The target is a DUF2188 domain-containing protein.

Target sequence: MAKYDVYKDGEGDWTIVPEGQKIVAPVDVIAMNGAAAETLADVQRIATTKRAGFEANRTHVKSQAVVNRFGPYELAGTIEV

Starting antibody Fv, with heavy (HC) and light (LC) chains each numbered sequentially: VH: QVQLVQSGAEVKKPGSSVKVSCKASGGSISKLAISWVRQAPGQGLEWMGWIIPILGLTNYAQKFQGRVIITADESSNTAYMELNSLKSEDTAVYYCAKPRGPVRPGVPGALTFDFDIWGQGTMVTVSS VL: DIVLTQTPLSLPVSLGDQASISCRSSQSVDPFNPPGSIHWYLQKPGQSPKLLIYKVSRRFSGVPDRFSGSGSGTDFTLKISRVEAEDLGVYFCSQASRSLTVTFGAGTKLELK

The two are predicted to dock like this:
Amino acid sequence: MAKYDVYKDGEGDWTIVPEGQKIVAPVDVIAMNGAAAETLADVQRIATTKRAGFEANRTHVKSQAVVNRFGPYELAGTIEV
Amino acid sequence: QVQLVQSGAEVKKPGSSVKVSCKASGGSISKLAISWVRQAPGQGLEWMGWIIPILGLTNYAQKFQGRVIITADESSNTAYMELNSLKSEDTAVYYCAKPRGPVRPGVPGALTFDFDIWGQGTMVTVSS
Amino acid sequence: DIVLTQTPLSLPVSLGDQASISCRSSQSVDPFNPPGSIHWYLQKPGQSPKLLIYKVSRRFSGVPDRFSGSGSGTDFTLKISRVEAEDLGVYFCSQASRSLTVTFGAGTKLELK
Repeated sequence: MAKYDVYKDGEGDWTIVPEGQKIVAPVDVIAMNGAAAETLADVQRIATTKRAGFEANRTHVKSQAVVNRFGPYELAGTIEV
Repeated sequence: QVQLVQSGAEVKKPGSSVKVSCKASGGSISKLAISWVRQAPGQGLEWMGWIIPILGLTNYAQKFQGRVIITADESSNTAYMELNSLKSEDTAVYYCAKPRGPVRPGVPGALTFDFDIWGQGTMVTVSS
Repeated sequence: DIVLTQTPLSLPVSLGDQASISCRSSQSVDPFNPPGSIHWYLQKPGQSPKLLIYKVSRRFSGVPDRFSGSGSGTDFTLKISRVEAEDLGVYFCSQASRSLTVTFGAGTKLELK
């Protein structure tokens, strides 16, 4: 099982990174639509029940300017998938 | 504030091609995603495709695959949509538009398709 | 591709009425496709479309609070609590697919009785 830190981003979506990973490029992120997941519990449930989609939604971000444009990031907690 | 200004109206014969321009101001086109959307007279909106210049990627609606070419010229800060083999049913107003949200390099899936800025539209009339 | 079905296609109203416009999608909002949310536009005669509501329920800058969006799954609604003359025109919903193609609904014309 992999652990992830879950952030609410400045667009109202979820930015999800491996546990302990800072949101500093280069970084792999998983995005989750905030319209589909309102709470951290929703994020955990969706990541678990739709694991293949969750894992396939990984994005490698090389640019700190891009990371910063989706900010600010507010840590909501952790999930385990 | 980004603005999108399009080229003027065109009258074309069937079988010819049209190339509509969309010049950005207030921001670099290389940092935008540009979609093209058309609207036949009295009809709804029809998405044609997008370009993301910083990624070098395009995506086209299946209906237009093989007939549409979307390009961008960063030196002139201008996007282009070329539609080939024109038919009378291609008579429409053609819009360029950009999404509100930022482009995430390396991943087209980071786009939002909530188009907040639209060009003024370009009427293309195809008649014999 | 996604099919968006808007109802009604024409909605005659009096000023001050509440209006409700439906958008039904052949594909639900995908939690792993942030681009795939539902957006709403107003197009007034002779104008380009203007963004009203993004991500189902979020009002775009400058949009009056009499506009509200709601919905989940495949069924989405735009409501106008008290129609004003400036609200007349054609309303479109849109959704992006997982392959990042875009579909618009056919439009709902809000017009005076």

All structures here are computed, so every effect on binding is a prediction, not a measurement.

## Mutant 1

LC F32→I replaces a ring nestled among target M32, I46, K50, G53, F54 and N57, while LC R58→L removes a glancing contact with target E11 and G12. The pair makes predicted binding weaker. No reliable pose emerges, perhaps because isoleucine cannot fill the ring's space.

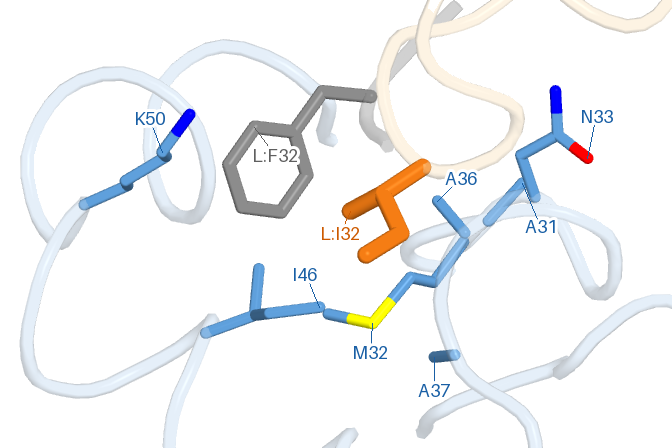
LC F32→I on the earlier pose near target M32, I46 and K50, with the old side chain gray, the new orange and target residues blue. Dashes in these pictures mark polar contacts in a single prediction; only those that persist from model to model count as bonds in the text.

## Mutant 2

HC R104→Y changes a residue that salt-bridges target D9 and touches F70. LC P31→L changes one that rests against target A36 and I46 and shares a backbone hydrogen bond with target N33. The binder is expected to bind less avidly. Its placement becomes uncertain, and either change could be responsible.

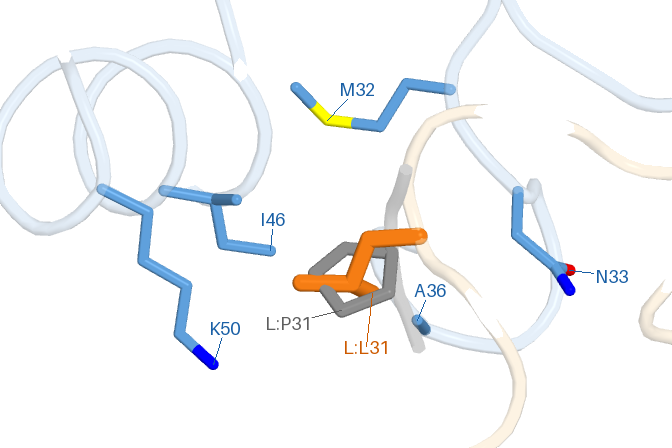
LC P31→L near target N33, A36 and I46.

## Mutant 3

LC V29→A trims a side chain lying against target A36. With it in place, the modeled target is engaged worse than by the current lead, still the starting design. No dependable pose remains, suggesting that this small hydrophobic contact helps seat CDR-L1.

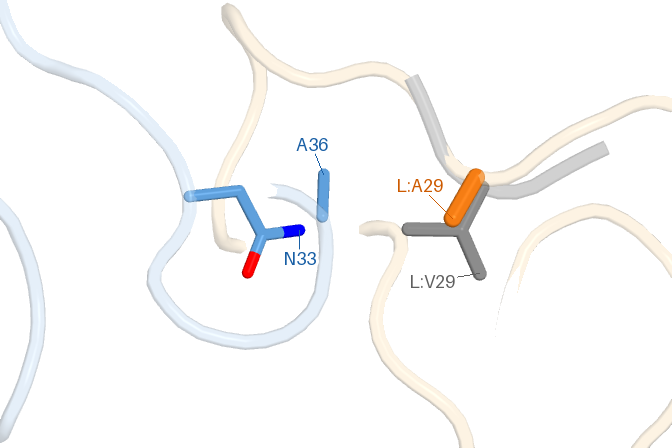
LC V29→A beside target N33 and A36.

## Mutant 4

LC D30→S alters a residue grazing target N33, and LC F32→L replaces the ring by target I46 and F54. Predicted affinity decreases. The pose is unresolved; leucine may be a poor substitute for a flat ring, though the serine could contribute.

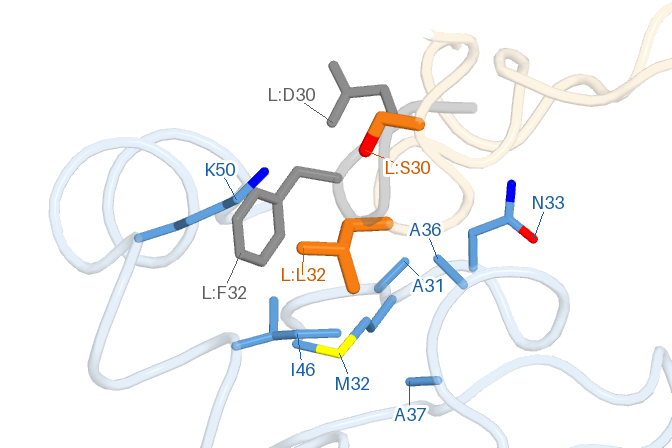
LC F32→L and D30→S on the earlier pose, near target M32, N33 and I46.

## Mutant 5

LC F32→T changes the same ring, and LC R58→H the arginine skimming target E11 and G12. All told, this mutant is predicted to bind more weakly. It has no trustworthy pose, plausibly because small, polar threonine leaves the ring's site unfilled.

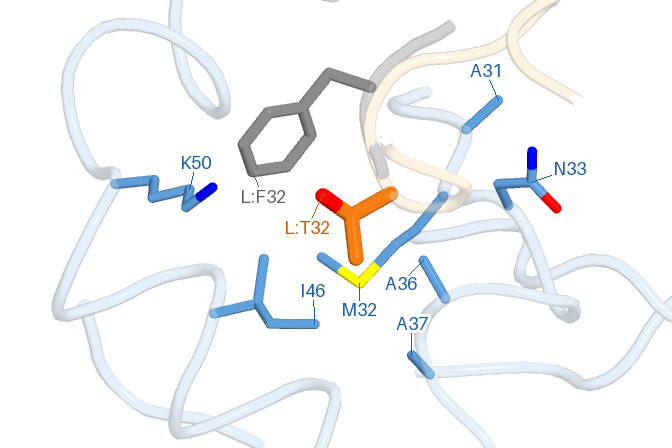
LC F32→T on the earlier pose, near target M32, I46 and K50.

## Mutant 6

HC R104→V gives up the salt bridge to target D9 and the contact with F70. It makes predicted binding much stronger and becomes the current lead. Valine only brushes target V66 and R69, but HC V107 now meets target V66 and F70, and the HC A110 backbone hydrogen-bonds to target R69. Removing a long cation near that arginine probably lets CDR-H3 settle against the helix.

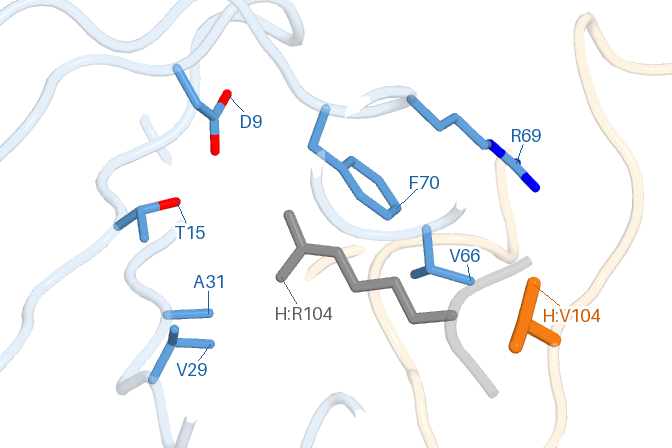
HC R104→V with target D9, V66, R69 and F70.

## Mutant 7

HC V104→S replaces the valine brushing target V66 and R69, and LC P34→L a proline grazing target N33. The binder is expected to bind more avidly, and both changes carry forward. HC S104 hydrogen-bonds to target R69, LC L34 reaches target D13 and A31, and HC P108 meets target T59. Either the polar bond or leucine's added surface could explain the gain.

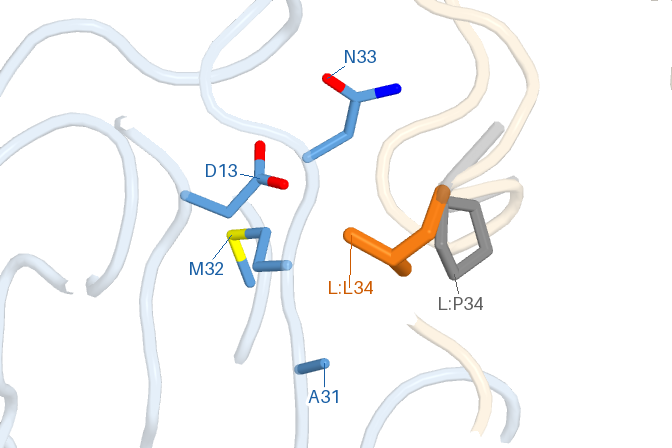
LC P34→L near target D13, A31 and N33.

## Mutant 8

LC N33→T changes a residue with a backbone hydrogen bond to target N33. With threonine in place, modeled engagement is worse than the current lead's. That bond survives and LC L34 gains target M32, but LC F32 loses target I46, and HC P102 and A110 lose their backbone bonds to target R69. Branching may distort the loop.

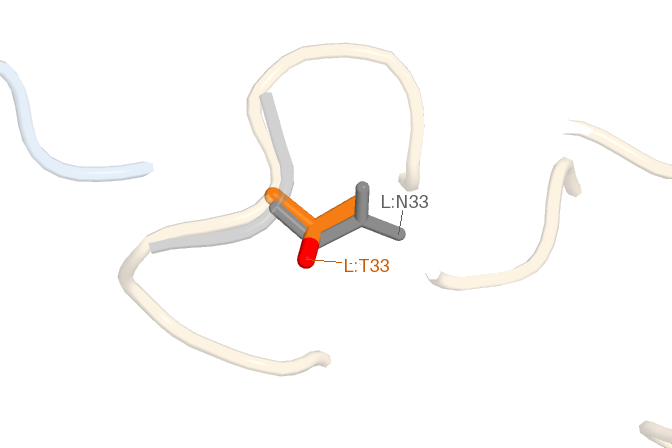
LC N33→T, with no target residue close enough to draw.

## Mutant 9

HC R100→M removes a salt bridge to target E11, while HC V107→T adds polarity against target V66 and F70. Predicted affinity decreases sharply. The pose shifts: methionine merely grazes target R69, threonine keeps only target V66, and HC P102 and S104 lose their bonds to target R69. Both lost charge and lost hydrophobicity may matter.

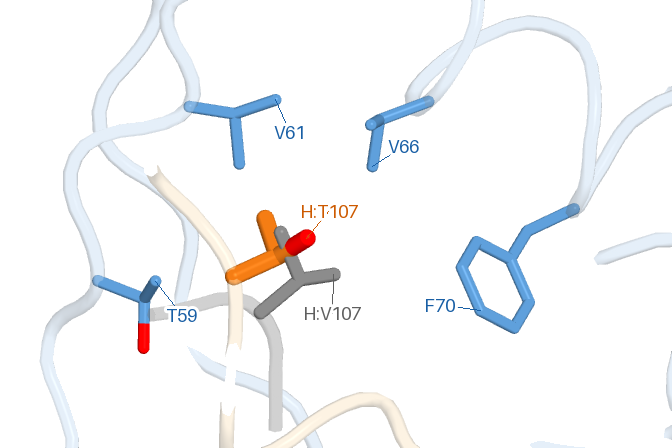
HC V107→T near target T59, V66 and F70.

## Mutant 10

HC R100→F replaces target E11's salt-bridge partner, and LC F32→W enlarges the ring by target I46, K50 and F54. Overall, predicted binding is far weaker. Tryptophan retains the site except for target K50. HC F100 leans on target R69, which loses its bonds to HC P102 and S104, so the trouble may lie mainly in CDR-H3.

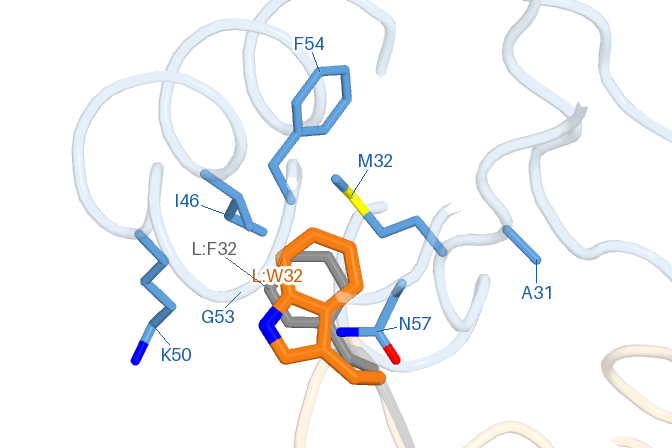
LC F32→W among target I46, K50, F54 and N57.

## Mutant 11

HC G109→I enlarges a residue just touching target F70, and LC P31→W replaces the proline against target A36 and I46. Together they make predicted binding much weaker. No convincing pose forms; added bulk could crowd either loop.

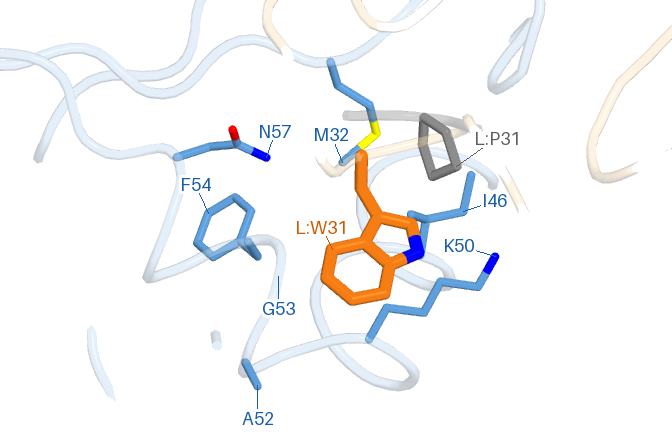
LC P31→W near target I46, K50 and F54.

## Mutant 12

LC V56→Y changes a residue resting on target A35. The binder is expected to bind far less avidly. Tyrosine keeps that contact and HC A110 gains target F70, but target R69 loses its bonds to HC P102, S104 and A110 and lies near the like-charged HC R100. The larger ring may nudge the whole Fv out of register.

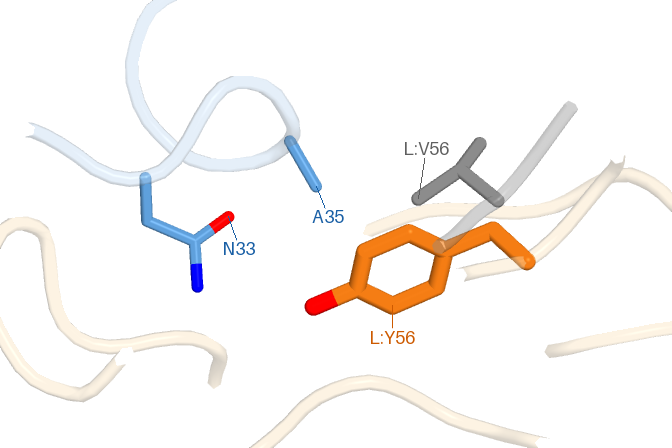
LC V56→Y beside target N33 and A35.

## Mutant 13

HC S104→V gives up a hydrogen bond to target R69, and HC V107→I extends the side chain against target V66 and F70. With both in place, modeled engagement is better, and this becomes the current lead. Valine brushes target V66 and R69, isoleucine holds target V66 and F70, and HC P108 eases off target T59. Isoleucine may fill the patch better, and serine's bond appears dispensable.

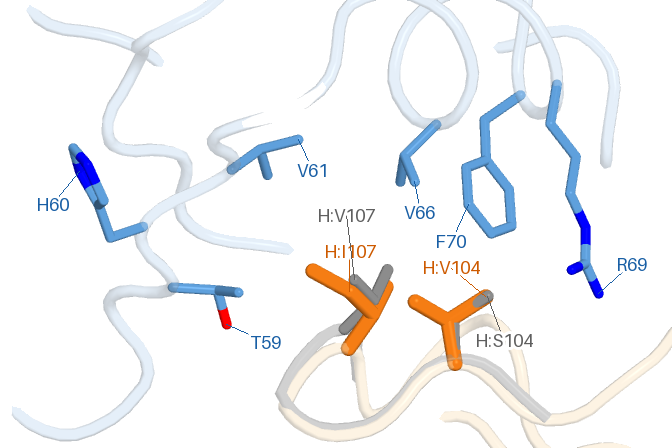
HC V107→I and S104→V near target V66, R69 and F70.

## Mutant 14

LC P31→F replaces the proline bonded to target N33, and LC K55→N removes salt bridges to target E11 and D13. Predicted affinity decreases greatly. The pose is uncertain, which could reflect a reshaped loop, lost charge pairing or both.

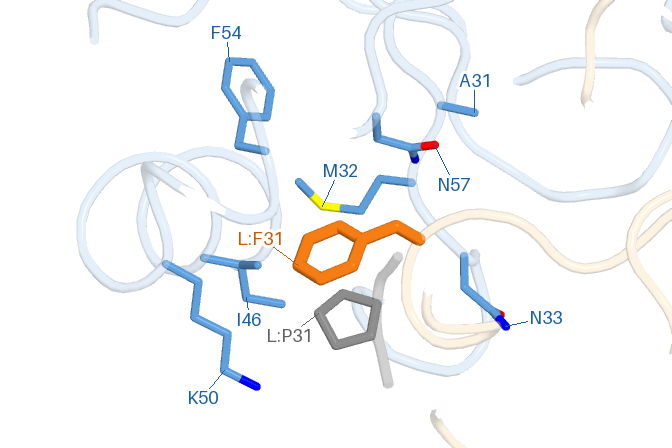
LC P31→F near target N33, I46 and F54.

## Mutant 15

HC R100→Y removes a salt bridge to target E11, and LC R58→T shortens an arginine skimming target K8 through G12. All told, predicted binding is much weaker. Neither new residue holds a consistent contact, HC A110 loses target R69, and LC S72 loses target E38. This acidic turn probably favors positive partners.

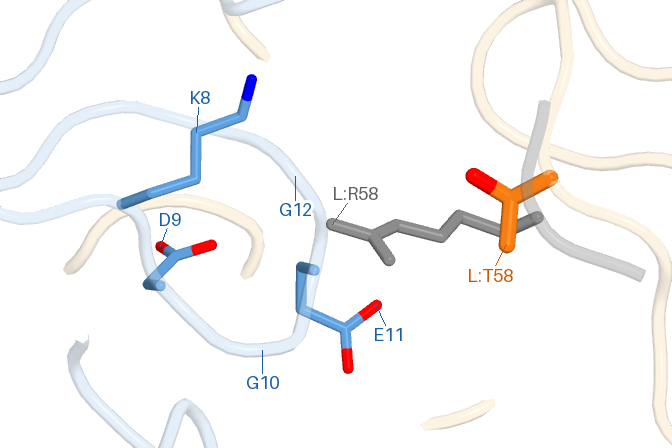
LC R58→T near target D9, E11 and G12.

## Mutant 16

LC S37→N enlarges a residue lightly touching target N33 and A35. It makes predicted binding far weaker. Asparagine hydrogen-bonds to target N33 and some packing is gained elsewhere, but LC V29 loses target N33, and HC P102 and A110 lose their bonds to target R69. The new bond apparently costs the wider fit.

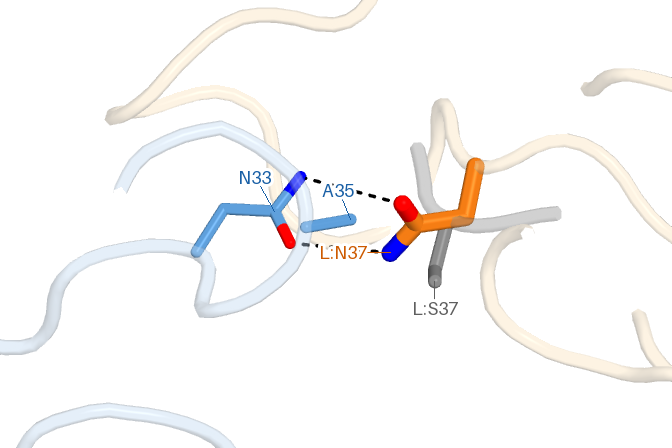
LC S37→N beside target N33 and A35.

## Mutant 17

HC P108→T changes a proline grazing target T59, and LC F32→Q replaces the ring by target M32, I46 and F54. The binder is expected to bind much less avidly. No reliable pose remains; a polar amide likely suits that largely hydrophobic site poorly.

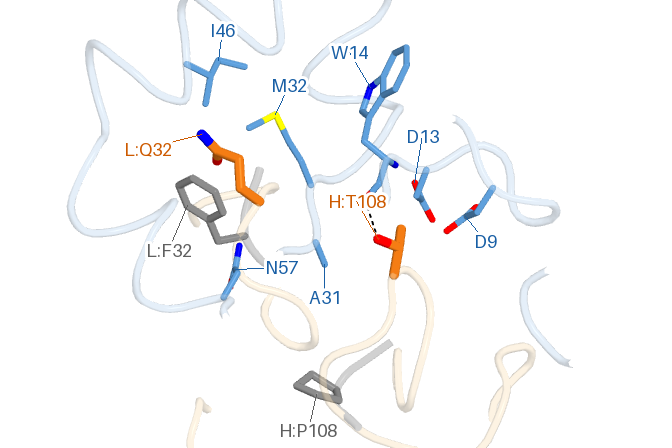
LC F32→Q and HC P108→T with target M32, I46 and N57.

## Mutant 18

HC P108→N replaces the proline near target T59, and LC P31→G the one against target A36 and I46. With both in place, modeled engagement is far worse than the current lead's. Placement is uncertain, possibly because both loops lose rigidity.

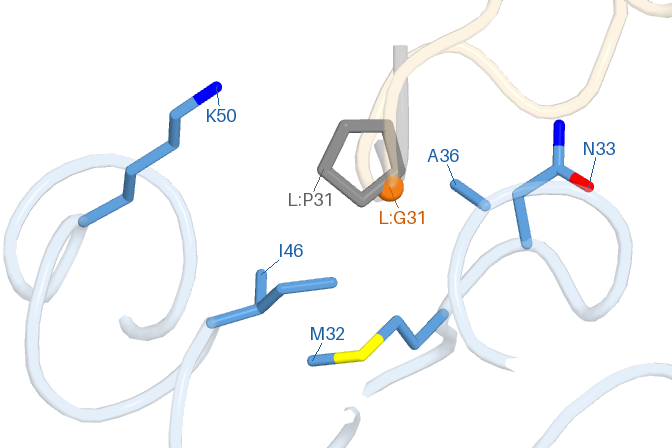
LC P31→G near target N33, A36 and I46.

## What the predictions favor

Mutant 13 is the best design, carrying HC R104→V, HC V107→I and LC P34→L. It has a confidently modeled interface and far stronger predicted binding than the start.

Final sequence: VH: QVQLVQSGAEVKKPGSSVKVSCKASGGSISKLAISWVRQAPGQGLEWMGWIIPILGLTNYAQKFQGRVIITADESSNTAYMELNSLKSEDTAVYYCAKPRGPVVPGIPGALTFDFDIWGQGTMVTVSS VL: DIVLTQTPLSLPVSLGDQASISCRSSQSVDPFNLPGSIHWYLQKPGQSPKLLIYKVSRRFSGVPDRFSGSGSGTDFTLKISRVEAEDLGVYFCSQASRSLTVTFGAGTKLELK

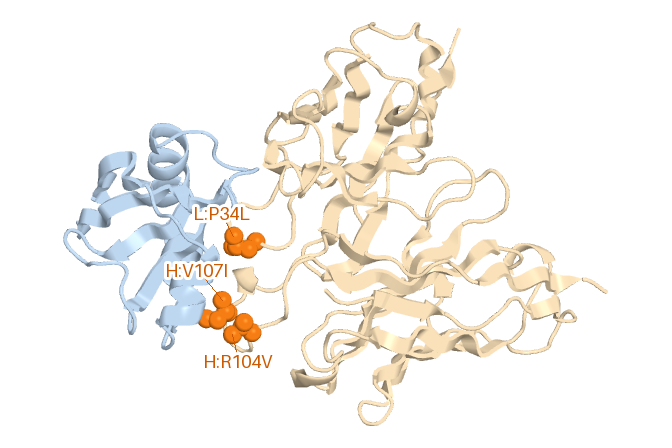
The final complex, with the target pale blue, the binder pale orange and changed side chains as orange spheres.

In CDR-L1, the predictions favor phenylalanine at LC 32 for the site around target M32, I46 and F54, and proline at LC 31 against target N33, A36 and I46, though both were only changed alongside other residues. Valine at LC 29 and asparagine at LC 33 each beat the substitute tried. Leucine at LC 34 adds contact with target D13 and A31.

In CDR-H3, they favor a small, uncharged residue at HC 104, a branched hydrophobic one at HC 107 against target V66 and F70, and backbone bonds from HC P102 and A110 to target R69. Positive charges at HC 100 and LC 55 complement target E11 and D13.

Avoid arginine at HC 104, extra bulk at LC 37 or 56, and new local contacts that come at the expense of the bonds to target R69.